Most of the surface a binder must cover here is greasy: leucines and alanines along helices, with a tyrosine and a phenylalanine in a nearby loop. Charged residues break up that surface, and the loops expose backbone polar groups that lose their water when covered. A binder therefore has to bury nonpolar area without leaving polar groups or charges unsatisfied. The target is a bacterial ArsR family transcriptional regulator, and the sequence shown may be only one of its domains. Everything below, structures and outcomes alike, is computed; nothing has been measured in an assay.

Target sequence: MLETIFGSKNRERVLQFILANNEGYAKEIADFYATSLDPIQKQLEKLELGGVLVSKNVGRTRLFFFNPRYAFLNELKALLEKARSYYSPEEIERLTMRRKRPRRAGKPL

Starting binder, a 75-residue minibinder: QLMAQLEAIVERGLEDPSISDEDVRRMLRAALQQAEAEERGGRPPSPEEQRAFRRFREMFIDTLLDFAELMAAHQ

Predicted complex (target, then binder):
């Protein structure tokens, strides 16, 4: 019961982080939200298994990003943006301004 | 249009206590499956497409219902 509640929270956290940053790996997401690594890793794995995310190894890091072939990707992003509209301006700024230059990402198509 | 339809289904489930959580999920599945079929334009899905879309639907439904619960708590 408590795991389900925290699981839902961590699903939103992971998805909002990746929406704002285009990518993410487990440790940086867990550190950003000041929470445990294992639940964040579990959510990333569930989302990849469910087809929402894909991952690739970049050096020692397993980097997750949205699966461009996820059928409902546009709808998911719209949902995440609507949910984010309820955040305080301070929370939005923290989430969207944490990096000012792009991270070295995987190659484009 | 699809999101508006999905949101209406969730709202009905919240407003009508005779509609179970499983009823809501079933209605959401039907709406998503219809959108998939329209996108295929009459082409039948391969077995691999069927399996992938089942995963996509279930993950989206779980996410939508989690967010609806959180957003309702703010409203």
């Amino acid at each position: 019961m408590l795991e389900t509640i925290f699981g839902s929270k961590n699903r939103e956290r992971v998805l909002q982080f990746i929406l704002a940053n285009n990518e993410g790996y487990a440790k940086e997401i867990a550190d950003f939200y000041a929470t445990s690594l294992d639940p964040i890793q579990k959510q990333l794995e569930k989302l990849e298994l469910g087809g929402v995310l894909v991952s690739k190894n970049v050096g020692r890091t397993r980097l997750f990003f949205f699966n461009p072939r996820y059928a409902f990707l546009n709808e998911l992003k719209a949902l995440l943006e609507k949910a984010r509209s309820y955040y305080s301006p301070e929370e939005i700024e923290r989430l969207t301004m944490r990096r000012k230059r792009p991270r070295r990402a995987g190659k484009p198509l | 249009q699809l999101m508006a339809q999905l949101e209406a289904i969730v709202e009905r489930g919240l407003e009508d206590p005779s509609i179970s959580d499983e009823d809501v999920r079933r209605m959401l599945r039907a709406a998503l499956q219809q959108a998939e079929a329209e996108e295929r334009g009459g082409r039948p899905p391969s077995p691999e497409e069927q399996r992938a879309f089942r995963r996509f639907r279930e993950m989206f439904i779980d996410t939508l219902l989690d967010f609806a619960e959180l957003m309702a708590a703010h409203q």

The starting binder relies mainly on its third helix. In the model, F53, F56, M59, F60, L64 and F67 lie against the target's nonpolar patches, while D66 pairs with the target's R11. Helices 1 and 2 add smaller contacts, including a salt bridge from E7 to the target's K82.

### F56Q beside the loop

F56 sits mid-way along helix 3, facing the target's loop. What happens when an amide replaces its aromatic ring? The variant is predicted to bind better and becomes the best design so far. F56 packs on the target's G51, Y70, A71 and F72. Q56 packs only on Y70, but its side chain hydrogen-bonds to the backbone of A71, and its own backbone keeps a hydrogen bond to Y70. Satisfying the loop's polar backbone probably repays the lost packing.

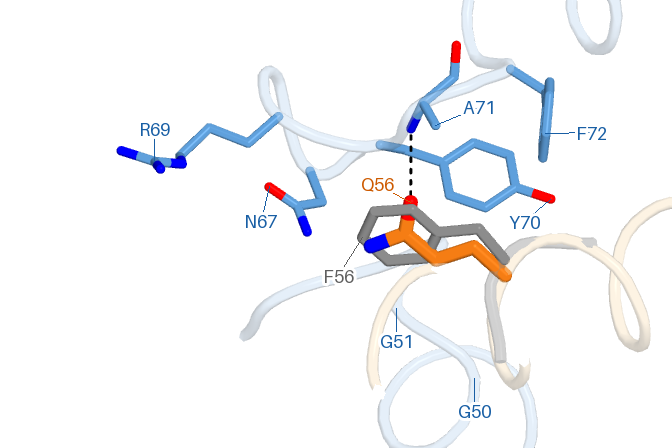
Close-up of F56Q, with the old side chain gray, the new one orange, and target residues including G51, Y70, A71 and F72 blue. Only one of the repeated predictions is pictured each time, with dashes for its possible hydrogen bonds; some don't hold up in repeat predictions, and the text doesn't count them.

### F60M, one turn along

Can a flexible thioether stand in for the ring at F60, one helical turn further on? Predicted affinity hardly changes, so F60 stays. Both side chains pack on the target's F72, E75 and L76, and the backbone hydrogen bond to Y70 survives. Nearby, T63 trades contact with R11 for contact with L76. The likely reason for the tie is that both residues are large and nonpolar.

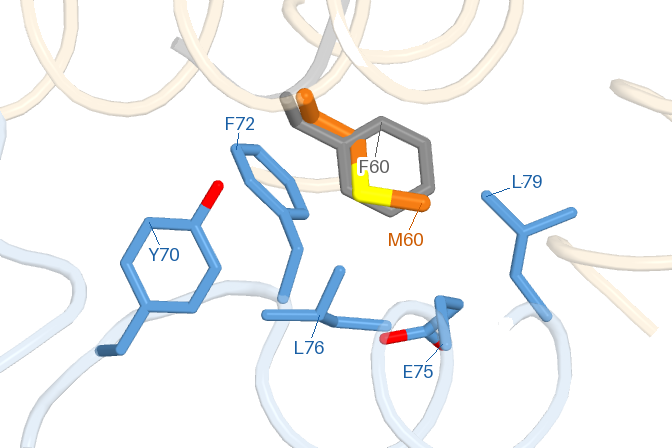
Close-up of F60M with target residues Y70, F72, E75, L76 and L79.

### D66R near an arginine

D66 lies further along helix 3, close to the target's R11. Would reversing its charge, to give two arginines near each other, help or hurt? The variant is predicted to bind better, and R66 is carried forward. D66 had a salt bridge with R11, which R66 gives up for packing on R11 and a hydrogen bond to S8. The binder's D62 now pairs with R11 instead. The longer side chain's reach may outweigh the like charges.

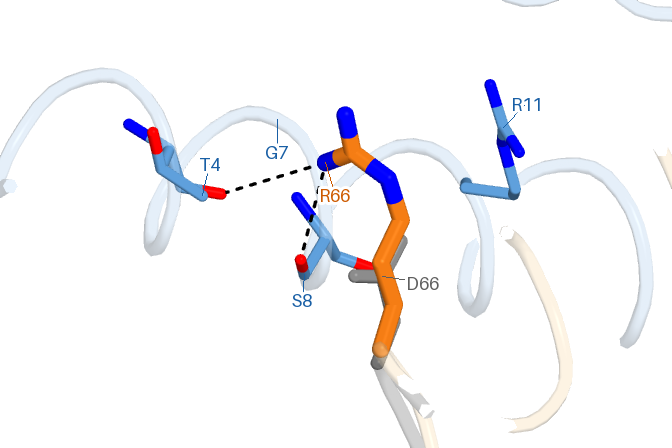
Close-up of D66R with target residues T4, G7, S8 and R11.

### M59I in the middle of helix 3

M59 and isoleucine are both nonpolar, but isoleucine is shorter and branched. Does the difference matter at this position? Predicted affinity falls steeply, and M59 stays. M59 packs on the target's L47, G50 and V52; for I59 the model finds no placement it can trust, so there are no new contacts to compare. Since both residues are greasy, shape is a likelier cause than polarity.

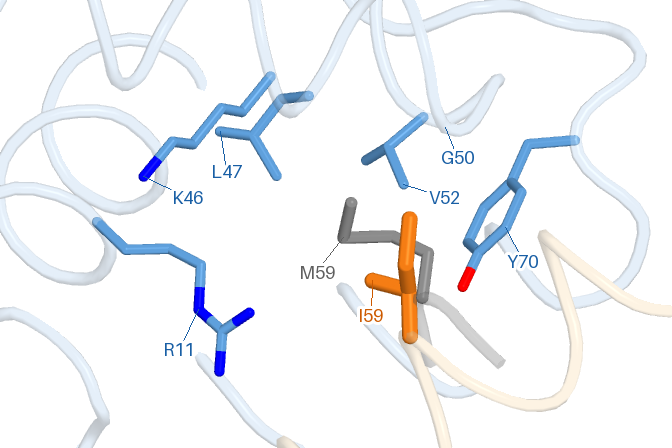
Close-up of M59I with target residues including R11, L47, G50 and V52.

### R66S, a much shorter side chain

How much of R66 can be trimmed away? With serine there, the variant is predicted to bind worse, and the best design so far is unchanged. R66 hydrogen-bonds to the target's S8 and packs on S8 and R11, whereas S66 only grazes S8. The D62 salt bridge with R11 disappears too, although M59 now touches R11. Serine is probably too small to cover this surface.

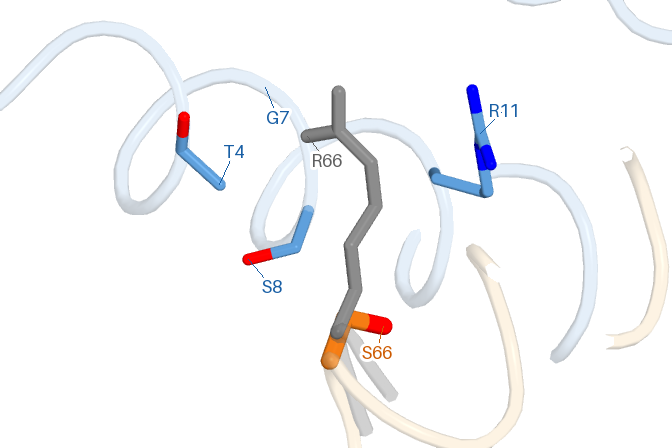
Close-up of R66S with target residues T4, G7, S8 and R11.

### L70Y toward the end of helix 3

L70 sits one turn beyond R66. Is there room for a larger, aromatic side chain? Predicted affinity falls, and L70 is retained. L70 packs on the target's S8 and K9; Y70 of the binder packs on K9 and E12. Around it, R66 loses its hydrogen bond to S8 and F67 loses contact with A83, while E7 gains packing on K82. The extra bulk may disturb its neighbors.

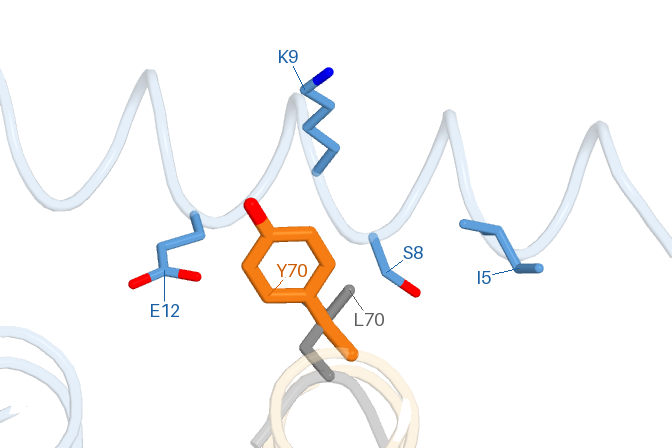
Close-up of L70Y with target residues I5, S8, K9 and E12.

### E7A + L32W on the outer helices

This variant makes two substitutions at once: E7A removes a charge from helix 1, and L32W enlarges a side chain on helix 2. Can the outer helices absorb both? The pair is predicted to bind far worse, so neither is kept. E7 has its salt bridge with the target's K82, and L32 packs on F72. With both changed, neither new residue can be placed reliably. Losing a charge pair and adding bulk could each contribute, but the pair can't be separated.

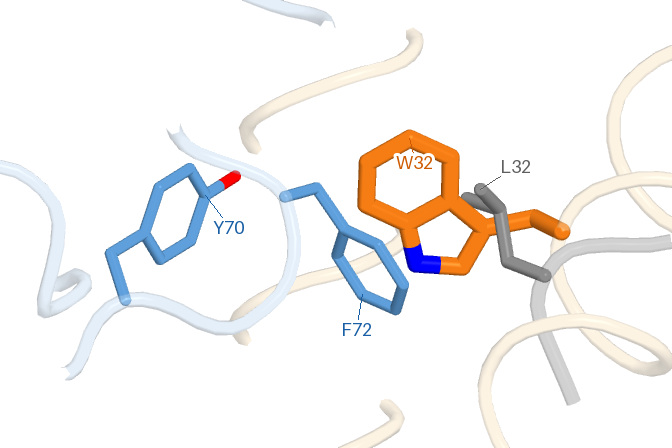
Close-up of L32W, from the E7A + L32W variant, with target residues Y70 and F72.

### L64E against a leucine

L64 is on helix 3, one turn past F60. What if it carries a negative charge? Predicted affinity drops sharply, and L64 stays. The leucine packs on the target's L79; the glutamate gets no dependable position in the model. A charged group is costly to bury against a leucine, which is the probable problem.

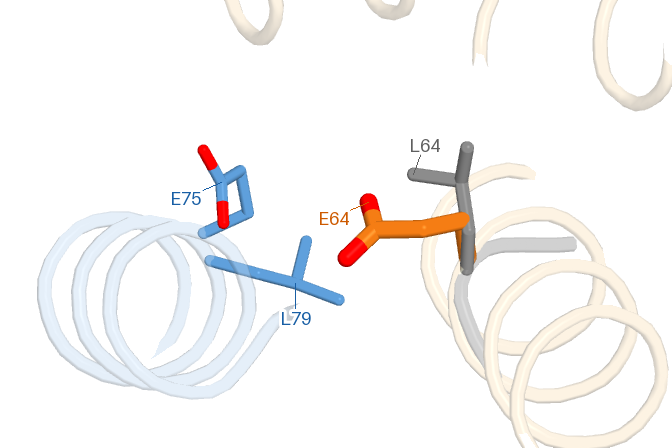
Close-up of L64E, laid onto the earlier design's pose, with target residues E75 and L79.

### R66Y, large but uncharged

Does position 66 need a positive charge, or would a large polar aromatic do? Tyrosine leaves predicted affinity about where it was, and R66 remains. R66 touches the target's S8 and R11; Y66 packs on S8 and E12 and hydrogen-bonds to E12. D62 loses its salt bridge with R11, and T63 loses a hydrogen bond there. Size and a polar group seem able to make up for the missing charge here.

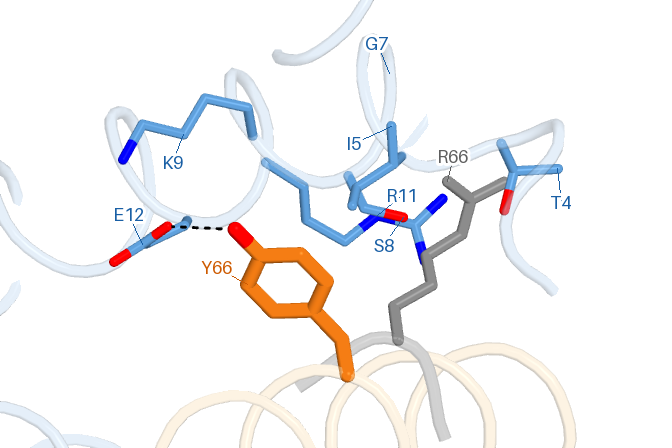
Close-up of R66Y with target residues including S8, K9, R11 and E12.

### R66N, short but polar

If a polar group helps at 66, is a short one enough? Asparagine is predicted to bind worse, and the best design so far stands. N66 keeps both the hydrogen bond and the packing at the target's S8, but not the packing on R11. D62 and F67 also lose their contacts with R11. As with serine, short reach is the simplest explanation.

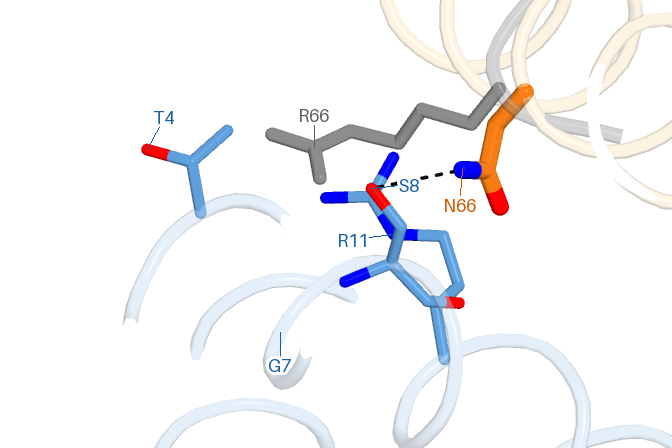
Close-up of R66N with target residues T4, G7, S8 and R11.

### Q56N, one carbon shorter

Back at the loop, asparagine carries the same amide as Q56 on a shorter side chain. Is the amide alone sufficient? Predicted affinity falls by a large margin, and Q56 stays. Q56 packs on the target's Y70 and hydrogen-bonds to the backbone of A71; N56 has no position the model is sure of. The shorter side chain may hold its amide too far back.

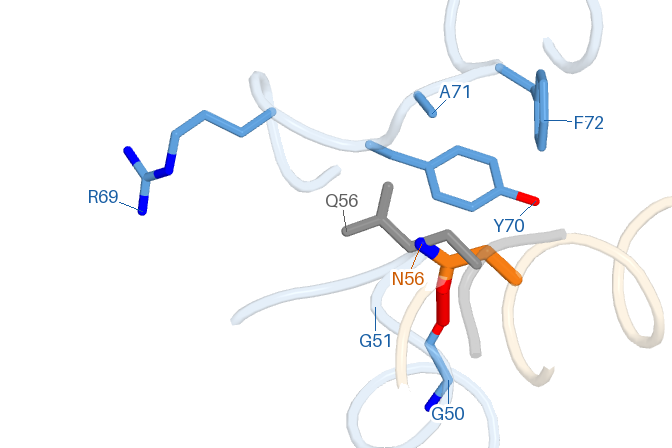
Close-up of Q56N with target residues including G50, G51, Y70 and A71.

### Q56W, a bigger ring

Could a still larger aromatic do well at position 56? Tryptophan is predicted to bind far worse, and Q56 is kept. The glutamine's contacts with the target's Y70 and A71 have no reliable counterpart, because W56 can't be placed with confidence. Tryptophan is much bulkier and has no amide, so a poor fit is plausible.

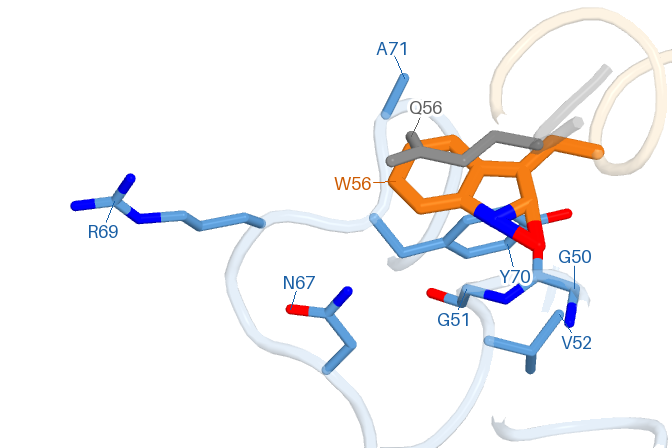
Close-up of Q56W with target residues including G50, V52, Y70 and A71.

### F67V + M71E at the end of helix 3

Two substitutions come together: F67V shrinks an aromatic residue, and M71E puts a negative charge one turn later. What does the pair do? The variant is predicted to bind better and becomes the best design so far. F67 packs on the target's R11, E12, L79, L80 and A83, while V67 keeps L79 and A83 and adds K82. M71 packs on A83 and Y86; E71 packs on K82 and Y86 and forms a salt bridge with K82.

The binder also shifts on the target. E7 gives up its salt bridge with K82 and L32 leaves F72, while L2 and A35 move onto F72 and E39 onto A71. The new charge pair is a reasonable source of the gain, but this variant can't divide the credit.

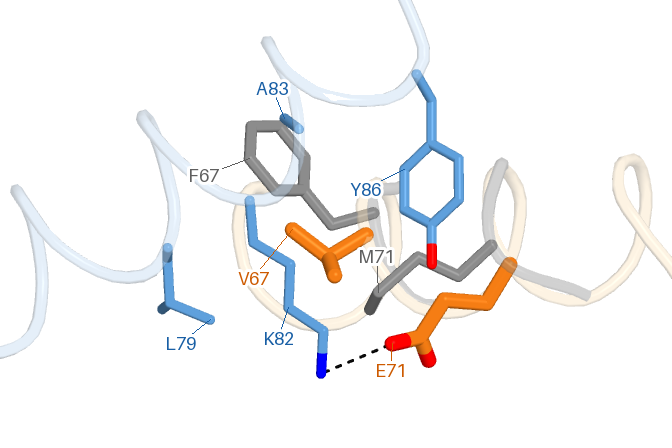
Close-up of F67V + M71E, with the old binder laid onto the new pose, and target residues L79, K82, A83 and Y86.

### L70I in the shifted pose

After that shift, will L70 accept a branched side chain of the same size? Isoleucine is predicted to bind far worse, and L70 stays. L70 packs on the target's A83 and Y86, and I70 only on Y86. E39 loses A71 and F72 and A52 loses G50, while older contacts return, such as E7 with K82. The branched shape may suit the shifted pose poorly.

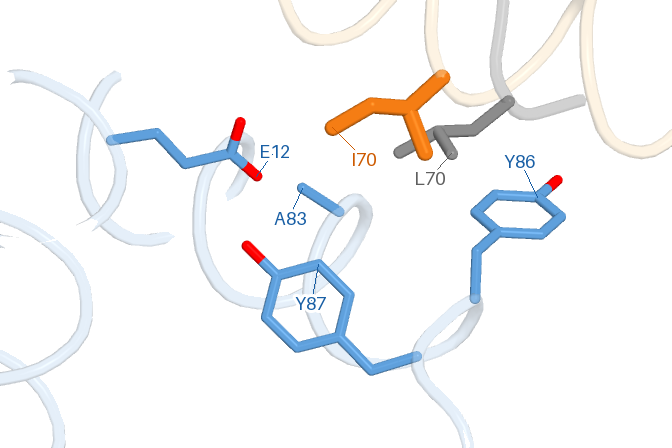
Close-up of L70I with target residues E12, A83, Y86 and Y87.

### Q56M, length without the amide

Methionine is about as long as Q56 but nonpolar. Is length what counts at the loop? Predicted affinity falls heavily, and Q56 remains. In the shifted pose, Q56 hydrogen-bonds to the backbone of the target's G50 and packs on Y70. M56 packs more widely, on G50, G51, V52 and Y70, but has no such bond. M59 also loses L15 and Y70. The missing polar partner for the loop is the likely cost.

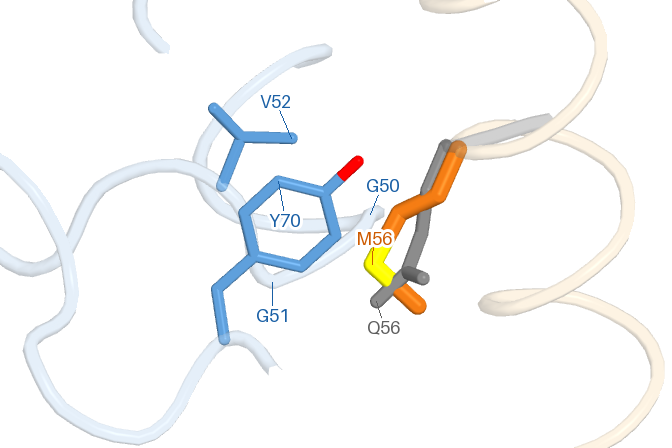
Close-up of Q56M with target residues G50, G51, V52 and Y70.

### E71M with V67 in place

E71 arrived alongside V67. What if only position 71 goes back to methionine? The variant is predicted to bind far worse, so E71 stays. E71 packs on the target's K82 and Y86 and has the salt bridge with K82; M71 has no trustworthy placement. With V67 present, then, the design depends on E71, probably through its charge.

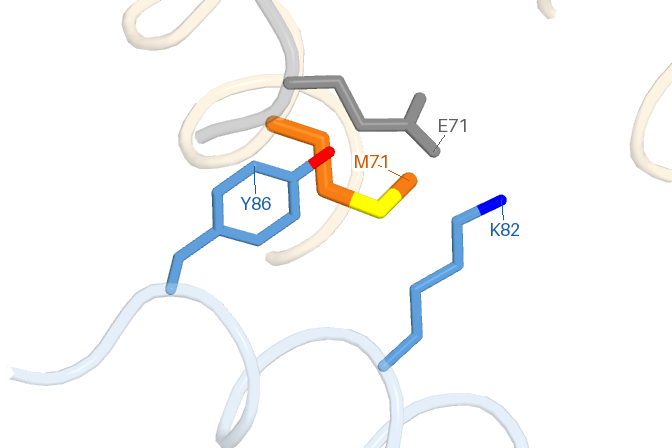
Close-up of E71M with target residues K82 and Y86.

### E39Q on helix 2

E39 lies on helix 2, near the loop. Does its negative charge matter? Predicted affinity is essentially level, and E39 is kept. E39 packs on the target's A71 and F72, and Q39 on A71 alone. E39 has no salt bridge to lose, which may be why neutralizing it costs so little.

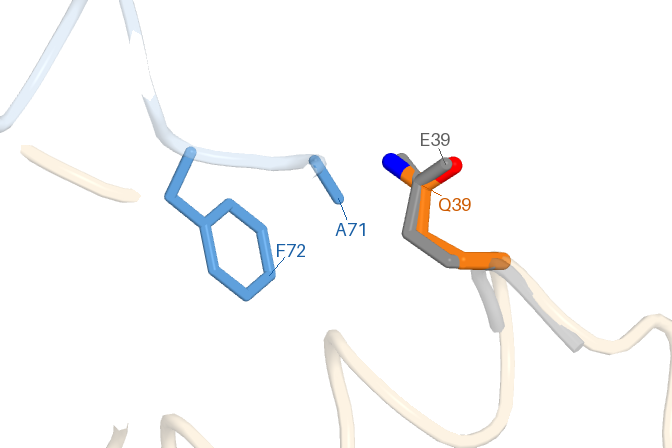
Close-up of E39Q with target residues A71 and F72.

### R66E in the shifted pose

Position 66 now lies beside an acidic residue of the target, E12. What does a reversed charge do there? Glutamate is predicted to bind far worse, and R66 stays. R66 packs on E12 and forms a salt bridge with it. E66 gains a salt bridge with R11 and a hydrogen bond to S8, but sits close to E12 with the same charge. E39 and A52 also lose their loop contacts. Repulsion from E12 is a plausible cause.

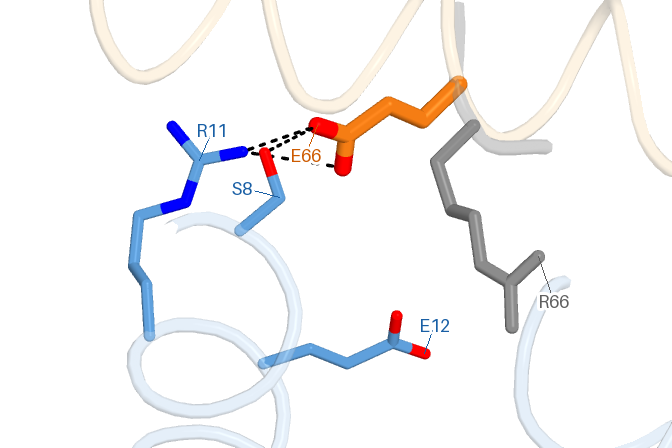
Close-up of R66E with target residues S8, R11 and E12.

### The design that remains

The overall best combines F56Q, D66R, F67V and M71E. It is predicted to bind far better than the starting binder, and the model places its interface with confidence.

Final binder sequence: QLMAQLEAIVERGLEDPSISDEDVRRMLRAALQQAEAEERGGRPPSPEEQRAFRRQREMFIDTLLRVAELEAAHQ

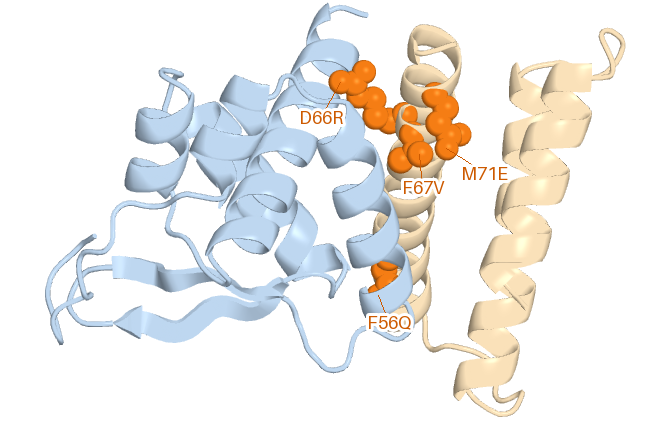
The whole final complex, with the target pale blue, the binder pale orange, and the side chains that differ from the start shown as orange spheres.

### What this target wants from a binder

The predictions favor a third helix that carries most of the interface, with a nonpolar core and charges matched at its edges. In that core, M59 and L64 reach the target's leucines, and neither the branched isoleucine at 59 nor a charge at 64 is tolerated. Position 60 is more forgiving, with phenylalanine and methionine about equal. Position 70 favors leucine over both tyrosine and isoleucine.

Facing the loop, position 56 wants a side chain with both glutamine's length and its amide; phenylalanine, asparagine, tryptophan and methionine are all predicted to do worse. Position 66 favors a long side chain that can engage S8, R11 or E12. Arginine and tyrosine tie before the shift, short residues do worse, and glutamate fails badly after it.

Near the target's K82, glutamate at 71 is strongly favored over methionine once valine is at 67. Whether that valine helps by itself is untested. On helix 2, E39 can lose its charge at little cost. The failure of E7A + L32W is a caution about changing both outer helices together, not a verdict on either residue.

What the predictions advise against is burying a charge on a leucine, placing an acid beside E12, or covering the loop with grease that leaves its backbone unpaired.